# Side-chain chemistry of a nanobody interface with a DUF6883 protein

The site on this DUF6883 domain-containing protein from Phenylobacterium sp. posed a mixed chemical problem. Nonpolar strand residues lay among acidic loop residues and basic helical ones, so a binder had to cover a greasy surface while accommodating charges of both signs. All structures and effects described here were computed, and none was confirmed by experiment.

Target sequence: MRLPKGELAIVDDRKVIDYLLSSTHPIGRHKAQVFKSALGLTAEGAFFFKDELRRAAIEGEAEITGQDAYGVRFRIDFQLTLNSKTAVIRSAWLSPATDQPPVFLTAFVV

Starting nanobody (VHH): DVQLQESGGGLVQAGGSLRLSCAASGSILIDYFVGWWRQAPGKEREFVARIYAGRHIYLADSVKGRFTISIDSAENTLALQMNRLKPEDTAVYYCFAIDEDSYWGQGTQVTVSS

Modelled complex:
């Protein structure tokens, strides 16, 4: 299925630049190392990655991974090619129960 | 493992104020989708407020103008400032946090007397 209101999805710079692609974040730095080794993806590529996440939110195949009173959590897997390397990215999204736009939660290389 | 602990509930007269706090371990709240739900006796859970990535705030219509949500990054705590409380605000308030998984605490009771 498609992510509900995926064209309005919020991908906040804090999640991408300051967490997933940050070499100094206490938790996120471990994910950042994998993005770097698998794709050469670093904070310099943050706008590219954010655009790919937004594209995945609009066009990707969404699978429900959890549902509770706060909303529905979705998984979208997509291919990403950068620096002549290709990987499958697993992204996690929340569609809030309040009928607000979905938000990007996290991602990692599969 | 993420653990959430609410505090700050109590009994207050209508028109009064309370500040709820949610302390987190095993997570950094500013990186999460975090907020508050409440449940009154005999009623379904009601969304109250949330903040995403430390800046995208949404409040339920029933609490707009009266409640404020914030994160203290230094203390890794989520706060709900509740002003001009009404008897209909009486409920157990639950903090929640969502990333790959969802988490919530045990709740804190807020009772507003008329």
């Amino acid at each position: 299925m498609r992510l509900p209101k995926g064209e309005l999805a919020i991908v906040d710079d804090r999640k991408v630049i300051d967490y997933l692609l940050s070499s100094t974040h206490p938790i996120g730095r471990h994910k950042a190392q994998v993005f770097k080794s698998a794709l050469g993806l670093t904070a310099e590529g943050a706008f590219f990655f954010k655009d790919e996440l937004r594209r995945a939110a609009i066009e990707g195949e969404a699978e429900i991974t959890g549902q509770d009173a706060y909303g529905v959590r979705f998984r979208i897997d997509f291919q990403l090619t950068l620096n002549s390397k290709t990987a499958v990215i697993r992204s996690a999204w929340l569609s809030p129960a309040t009928d607000q736009p979905p938000v990007f939660l996290t991602a990692f290389v599969v | 493992d993420v653990q959430l602990q609410e505090s700050g509930g109590g009994l207050v007269q209508a028109g009064g104020s309370l500040r709820l706090s949610c302390a987190a371990s095993g997570s950094i709240l500013i990186d999460y989708f975090v907020g508050w739900w409440r449940q009154a006796p005999g009623k379904e859970r009601e969304f109250v407020a949330r903040i995403y990535a430390g800046r995208h705030i949404y409040l339920a219509d029933s609490v707009k103008g009266r409640f404020t949500i914030s994160i203290d990054s230094a203390e890794n705590t989520l706060a709900l400032q509740m002003n001009r409380l009404k008897p209909e605000d009486t409920a157990v308030y639950y903090c929640f946090a969502i990333d790959e998984d969802s988490y919530w605490g045990q709740g804190t009771q807020v009772t507003v007397s008329s």

Residues are numbered sequentially along each chain, without an antibody numbering scheme. All edits were in the binder, and each mutant was compared with the parent sequence, meaning the best design up to that point.

## CDR1 and CDR3 along the target's helices and strands

D31→S/D101→E lowered predicted affinity. In CDR1, serine kept the aspartate's hydrogen bonds to target K15 and H25 and added packing on target Y19, while CDR3 position 101 only grazed target R73 with either acid. Losing a negative charge near a lysine may have mattered, but the edits were not separated.

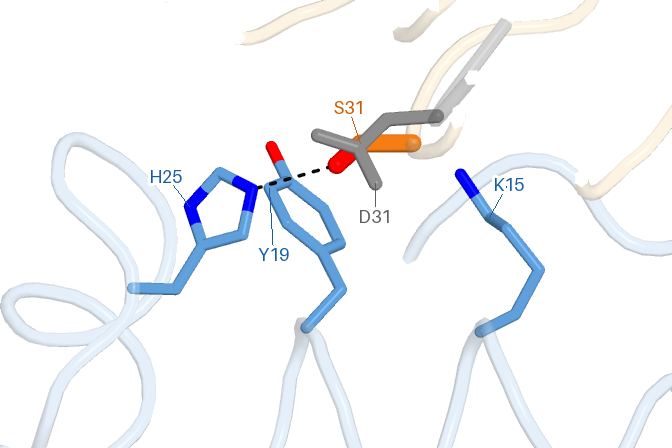
D31→S (old side chain gray, new orange) is shown with target K15, Y19 and H25 (blue). Each close-up shows one of several predicted models, with close polar atoms joined by dashes; some don't hold up in repeat predictions, and the text doesn't count them.

I98→R made the modelled interaction much weaker. The CDR3 isoleucine had rested against target Y70, R73 and L94, whereas the mutant could not be placed reliably. A long cation probably suited neither the nonpolar contacts nor the neighbouring target arginine.

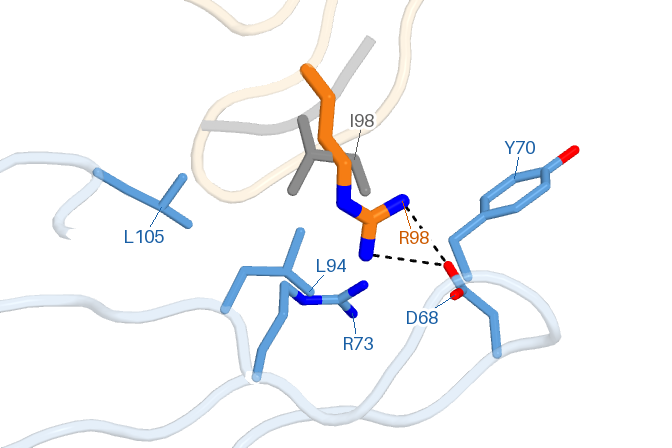
I98→R is shown with target Y70, R73 and L94.

S102→D was predicted to be very harmful, leaving no dependable model of the complex. The CDR3 serine had hydrogen-bonded to target D68, so the edit probably set two repelling carboxylates side by side.

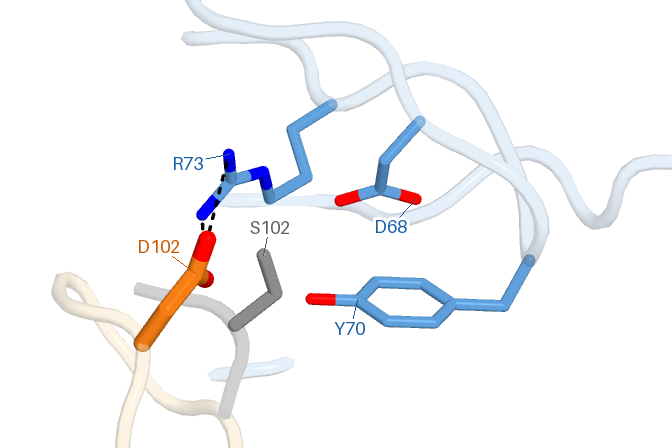
S102→D is shown with target D68, Y70 and R73.

F96→Y left predicted affinity essentially unchanged. Either ring packed against target Y70, suggesting that this CDR3 position tolerated a hydroxyl, although binder D99 lost its salt bridge to target K15. The parent sequence was retained.

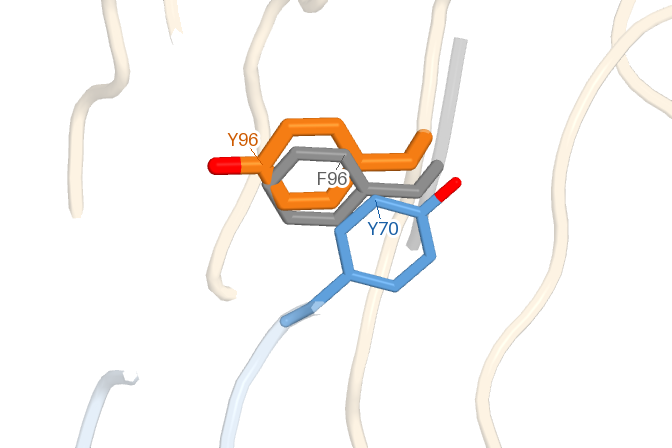
F96→Y is shown with target Y70.

I98→V/E100→D strengthened the modelled interaction, and both edits were carried forward. Valine still touched target Y70 and R73 but no longer L94. Aspartate kept the backbone hydrogen bond to target R73 and the packing on T106, but lost the salt bridge to target K31. Binder W104 gained contacts with target D68 and A69, as binder S102 released D68. The shorter side chains may have let CDR3 settle differently.

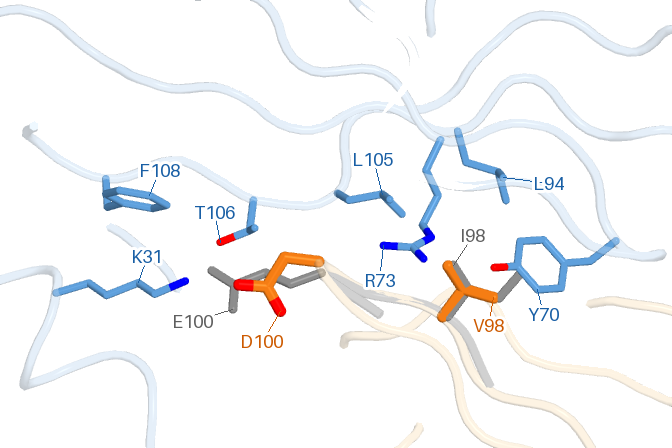
I98→V/E100→D is shown with target K31, Y70, R73, L94 and T106.

## CDR2 and the middle of CDR3

With Y52→W/H56→K, predicted affinity fell sharply and no credible pose emerged. In CDR2, Y52 had packed on target I10, D12, K15, V103 and F104 and hydrogen-bonded to the F104 backbone, while binder H56 had bonded to target D12. Tryptophan, bulkier and lacking the hydroxyl, may have fitted poorly, though the lysine could also have contributed.

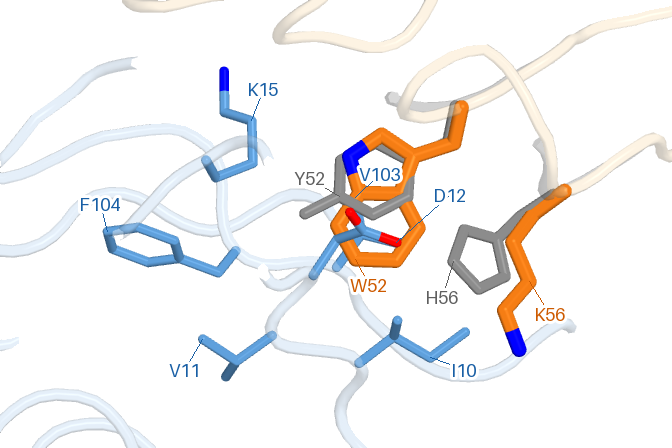
Y52→W/H56→K, overlaid on the parent pose, is shown with target I10, D12, K15 and F104.

V98→L/D100→V greatly weakened the modelled interaction. Leucine added contacts with target L94 and L105, while the new valine kept the backbone bond to target R73 but left T106. Binder W104 also lost its hold on target D68. Extra nonpolar contact evidently did not compensate for the other changes, which included removing an acid from a basic neighbourhood.

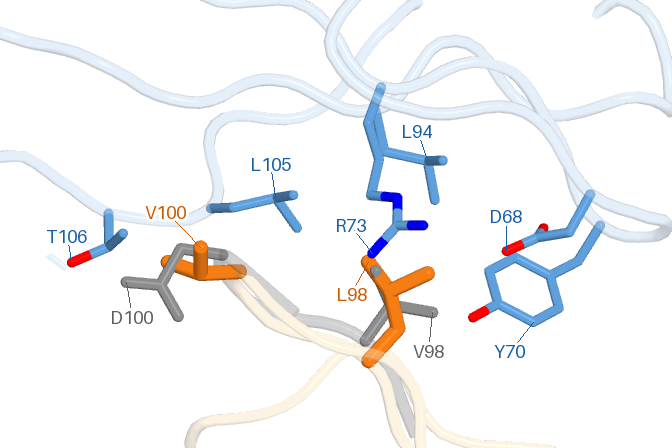
V98→L/D100→V is shown with target D68, R73, L94, L105 and T106.

Y58→N/D99→Y was predicted to be strongly harmful, and the binding geometry became uncertain. The CDR2 tyrosine had covered target T98 and Q100, a surface that asparagine was probably too small to span. Binder D99 had only brushed target R73 and L105, but a bulky ring there may have crowded CDR3.

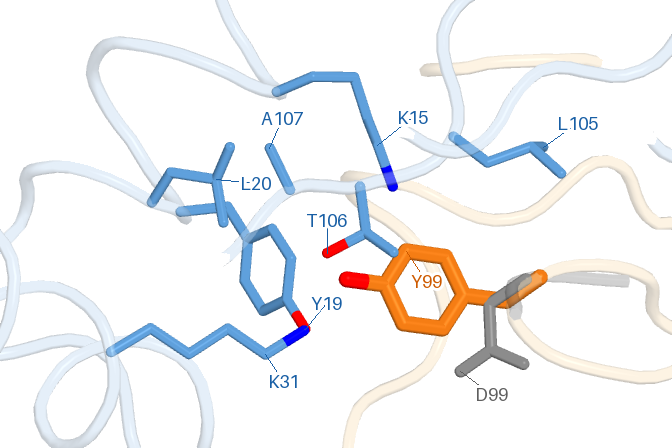
D99→Y, overlaid on the parent pose, is shown with target K15, Y19, L105 and T106.

V98→N/D99→N caused a steep fall in predicted affinity, with no reliable placement of the binder. One amide replaced the valine lying against target Y70 and R73, and the other neutralised an aspartate that made little direct contact. Burying a polar group or losing the charge could each have been costly.

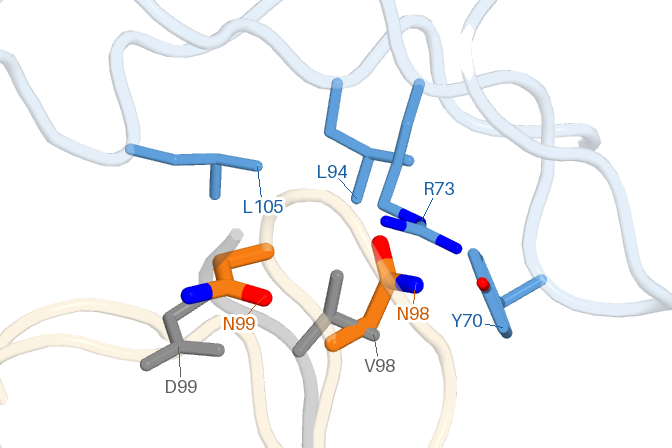
V98→N/D99→N, overlaid on the parent pose, is shown with target Y70, R73, L94 and L105.

## Aromatic packing and polar contacts across the three loops

After D31→P/F96→L, the modelled interaction was far weaker and its geometry unresolved. Binder D31 had hydrogen-bonded to target H25 and, through its backbone, to target K15. Proline lacks a backbone NH and a polar side chain, and leucine offered target Y70 no aromatic face, so either edit could have been responsible.

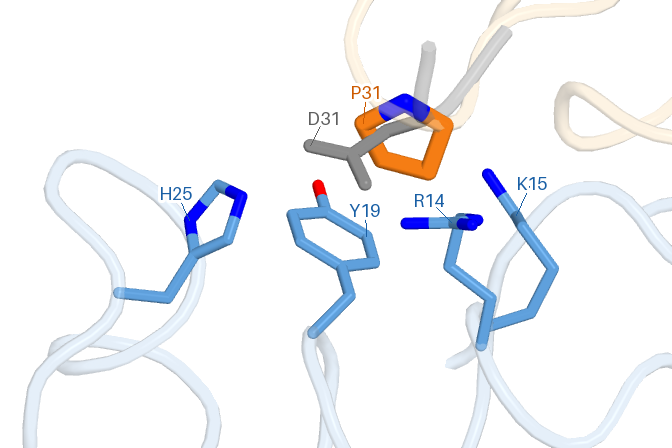
D31→P, overlaid on the parent pose, is shown with target K15, Y19 and H25.

Y52→I/D100→S sharply reduced predicted affinity and yielded no trustworthy complex. Isoleucine could not reproduce the tyrosine's reach or its side-chain bond to the target F104 backbone. Serine removed the charge from a residue that had contacted target R73 and T106.

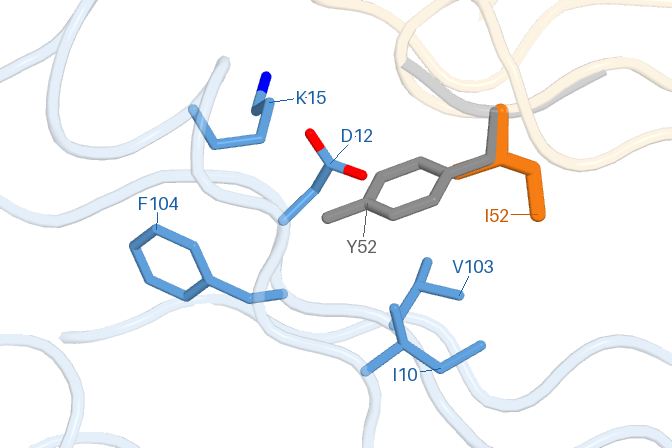
Y52→I, overlaid on the parent pose, is shown with target I10, D12, K15, V103 and F104.

R55→G/V98→L was predicted to do severe harm, and the mutant found no convincing pose. Glycine removed a CDR2 salt bridge to target D12, although it also removed a positive charge near target R14. Leucine again enlarged the side chain facing target Y70 and R73, but its own effect was never isolated.

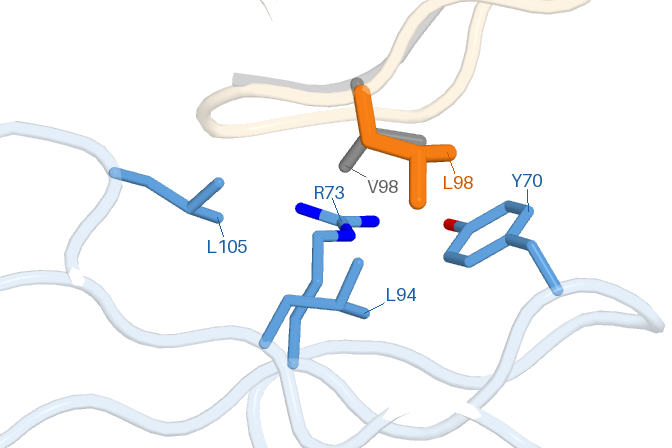
V98→L, overlaid on the parent pose, is shown with target Y70, R73, L94 and L105.

For Y52→W/R55→Q, predicted affinity dropped steeply and the pose was indeterminate. Both original residues had touched target D12, the tyrosine by packing and the arginine also through a salt bridge. Glutamine could not supply that charge pairing, and tryptophan may have been too large for the tyrosine's place.

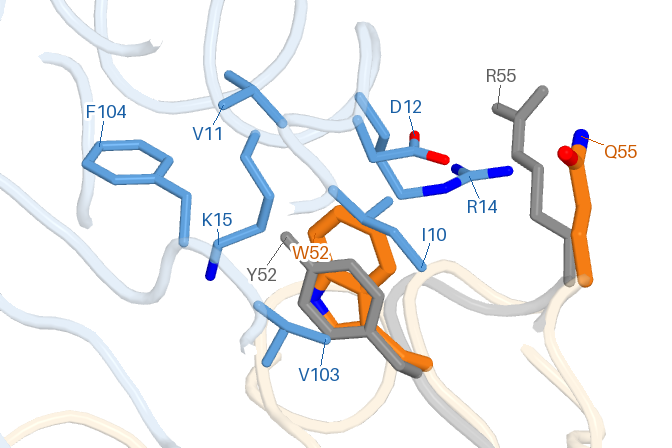
Y52→W/R55→Q, overlaid on the parent pose, is shown with target D12, R14, K15 and F104.

F33→M/D100→T left the modelled interaction much weaker, without a well-defined complex. The CDR1 phenylalanine had lain on target L94, P96 and V103, where flexible methionine may have been a poor substitute for a flat ring. Threonine also removed the acid near target R73, which confounded that reading.

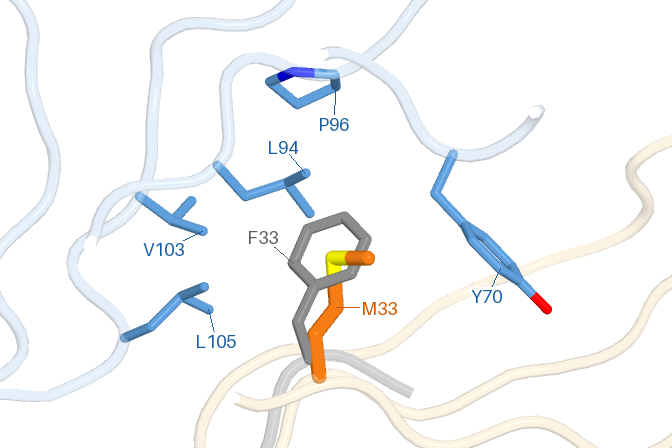
F33→M is shown with target L94, P96 and V103.

## The end of CDR3 and the CDR1 loop

S102→P raised predicted affinity and entered the parent sequence. The serine, by then hydrogen-bonded to target Y70, gave way to a ring that packed on both Y70 and R73. Binder V98 shifted from those residues to target L105, binder D99 gained a hydrogen bond to target Y19, and framework R45 reached target A69. Proline may have both filled this spot and restrained the loop in a favourable shape.

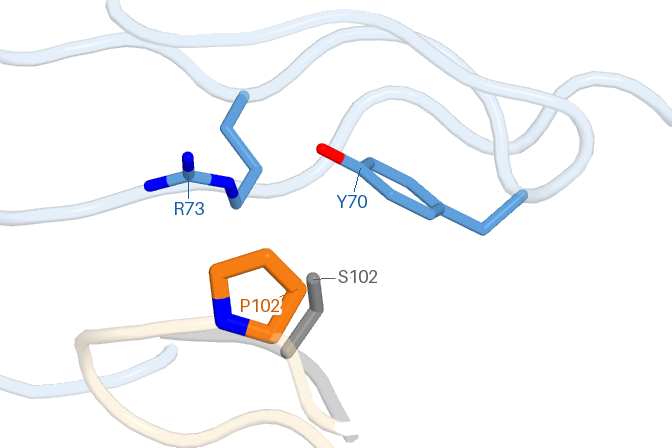
S102→P is shown with target Y70 and R73.

I28→T/F33→Y was predicted to be helpful, and the pair was kept. Threonine gave up packing on target I27 but added a hydrogen bond to target H25. Tyrosine preserved the aromatic contact with target L94 and V103, though not P96. The new hydrogen bond was a plausible source of the gain, but neither edit was tested alone.

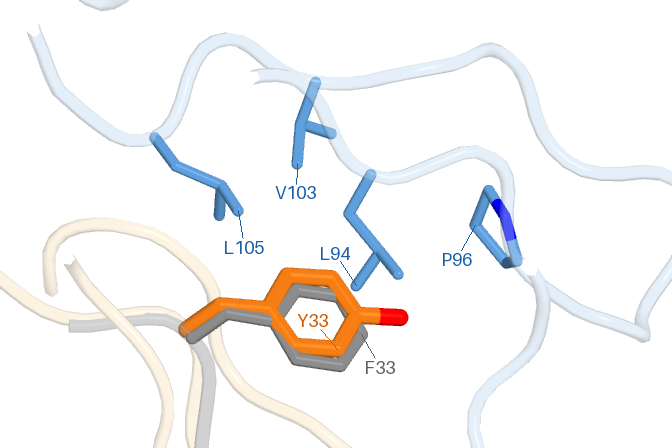
F33→Y is shown with target L94, P96 and V103.

## CDR2 and its flanking loops

G26→Y/Y52→N weakened the modelled interaction greatly, and no secure pose remained. The CDR1 glycine had scarcely reached target I27, and tyrosine there may have strained the loop. At position 52, asparagine probably could not replace the ring's broad packing between target I10 and F104.

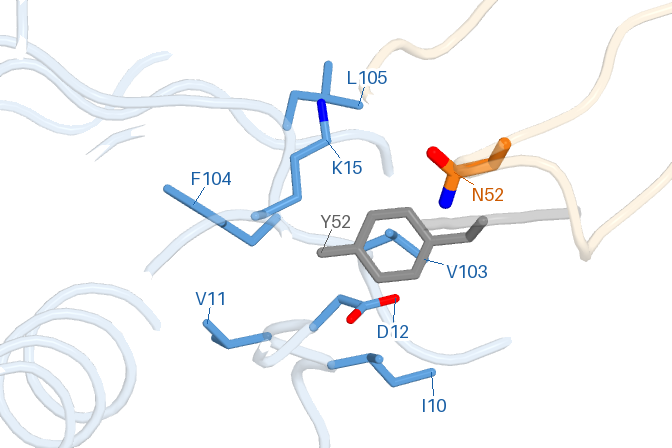
Y52→N is shown with target I10, D12, K15, V103 and F104.

R50→W brought a large fall in predicted affinity. The CDR2 arginine had been in marginal contact with target Q100, whereas tryptophan packed on target P96 and Q100 and hydrogen-bonded to T98. However, framework W37 lost its bond to the target A69 backbone and its packing on target Y70. The bulky ring may have won local contacts by displacing the framework.

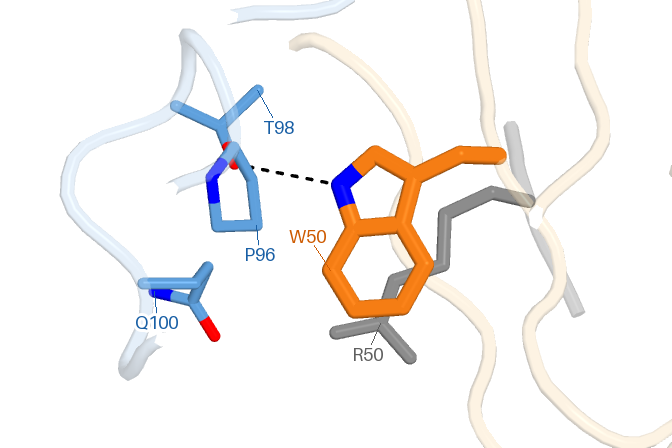
R50→W is shown with target P96, T98 and Q100.

H56→D/D99→K was predicted to be highly harmful, and the complex could not be modelled with confidence. Binder H56 had hydrogen-bonded to target D12, and binder D99 now formed a salt bridge with target K15. Each edit probably turned an attraction into repulsion between like charges.

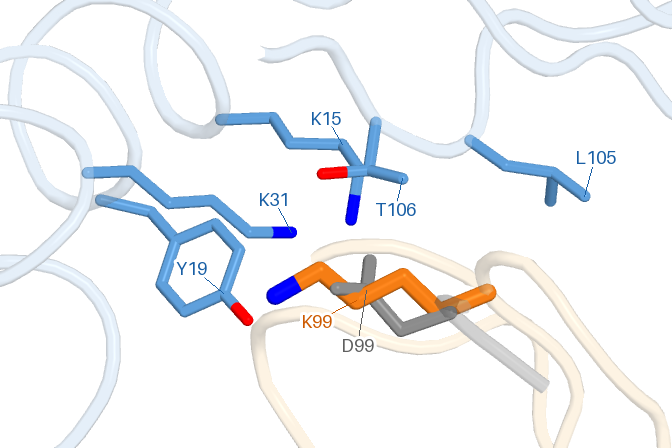
D99→K, overlaid on the parent pose, is shown with target K15, Y19, K31 and T106.

## The interface as a whole

The best design carried I28→T/F33→Y/I98→V/E100→D/S102→P. Its interface was modelled with confidence, and its predicted affinity was far above that of the starting nanobody.

Final sequence: DVQLQESGGGLVQAGGSLRLSCAASGSTLIDYYVGWWRQAPGKEREFVARIYAGRHIYLADSVKGRFTISIDSAENTLALQMNRLKPEDTAVYYCFAVDDDPYWGQGTQVTVSS

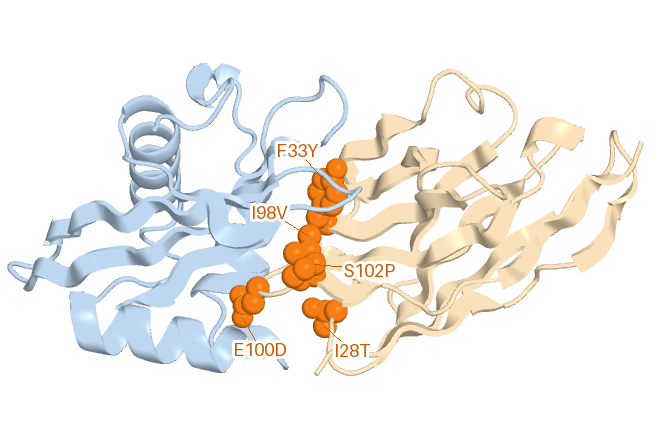
The final complex is shown with the target pale blue, the binder pale orange and the changed side chains as orange spheres.

The predictions favoured an aromatic core in the binder: tyrosine at 52 against target V103 and F104, a ring at 33 over target L94 and V103, and phenylalanine or tyrosine at 96, with framework W37, against target Y70. Binder Y58 and F47 covered target T98. In CDR3, compact valine at 98 and proline at 102 were preferred.

Around this core, the models favoured complementary polar groups. Binder R55 and H56 met target D12, binder T28 and D31 bonded to target H25, and binder D99 and D100 paired with target K15 and K31, respectively. Many of these preferences rested on paired edits and remained tentative.

Single edits argued most directly against arginine at binder position 98, aspartate at 102 and tryptophan at 50. More broadly, the predictions discouraged replacing Y52, facing like charges across the interface, and adding bulk merely to gain contacts.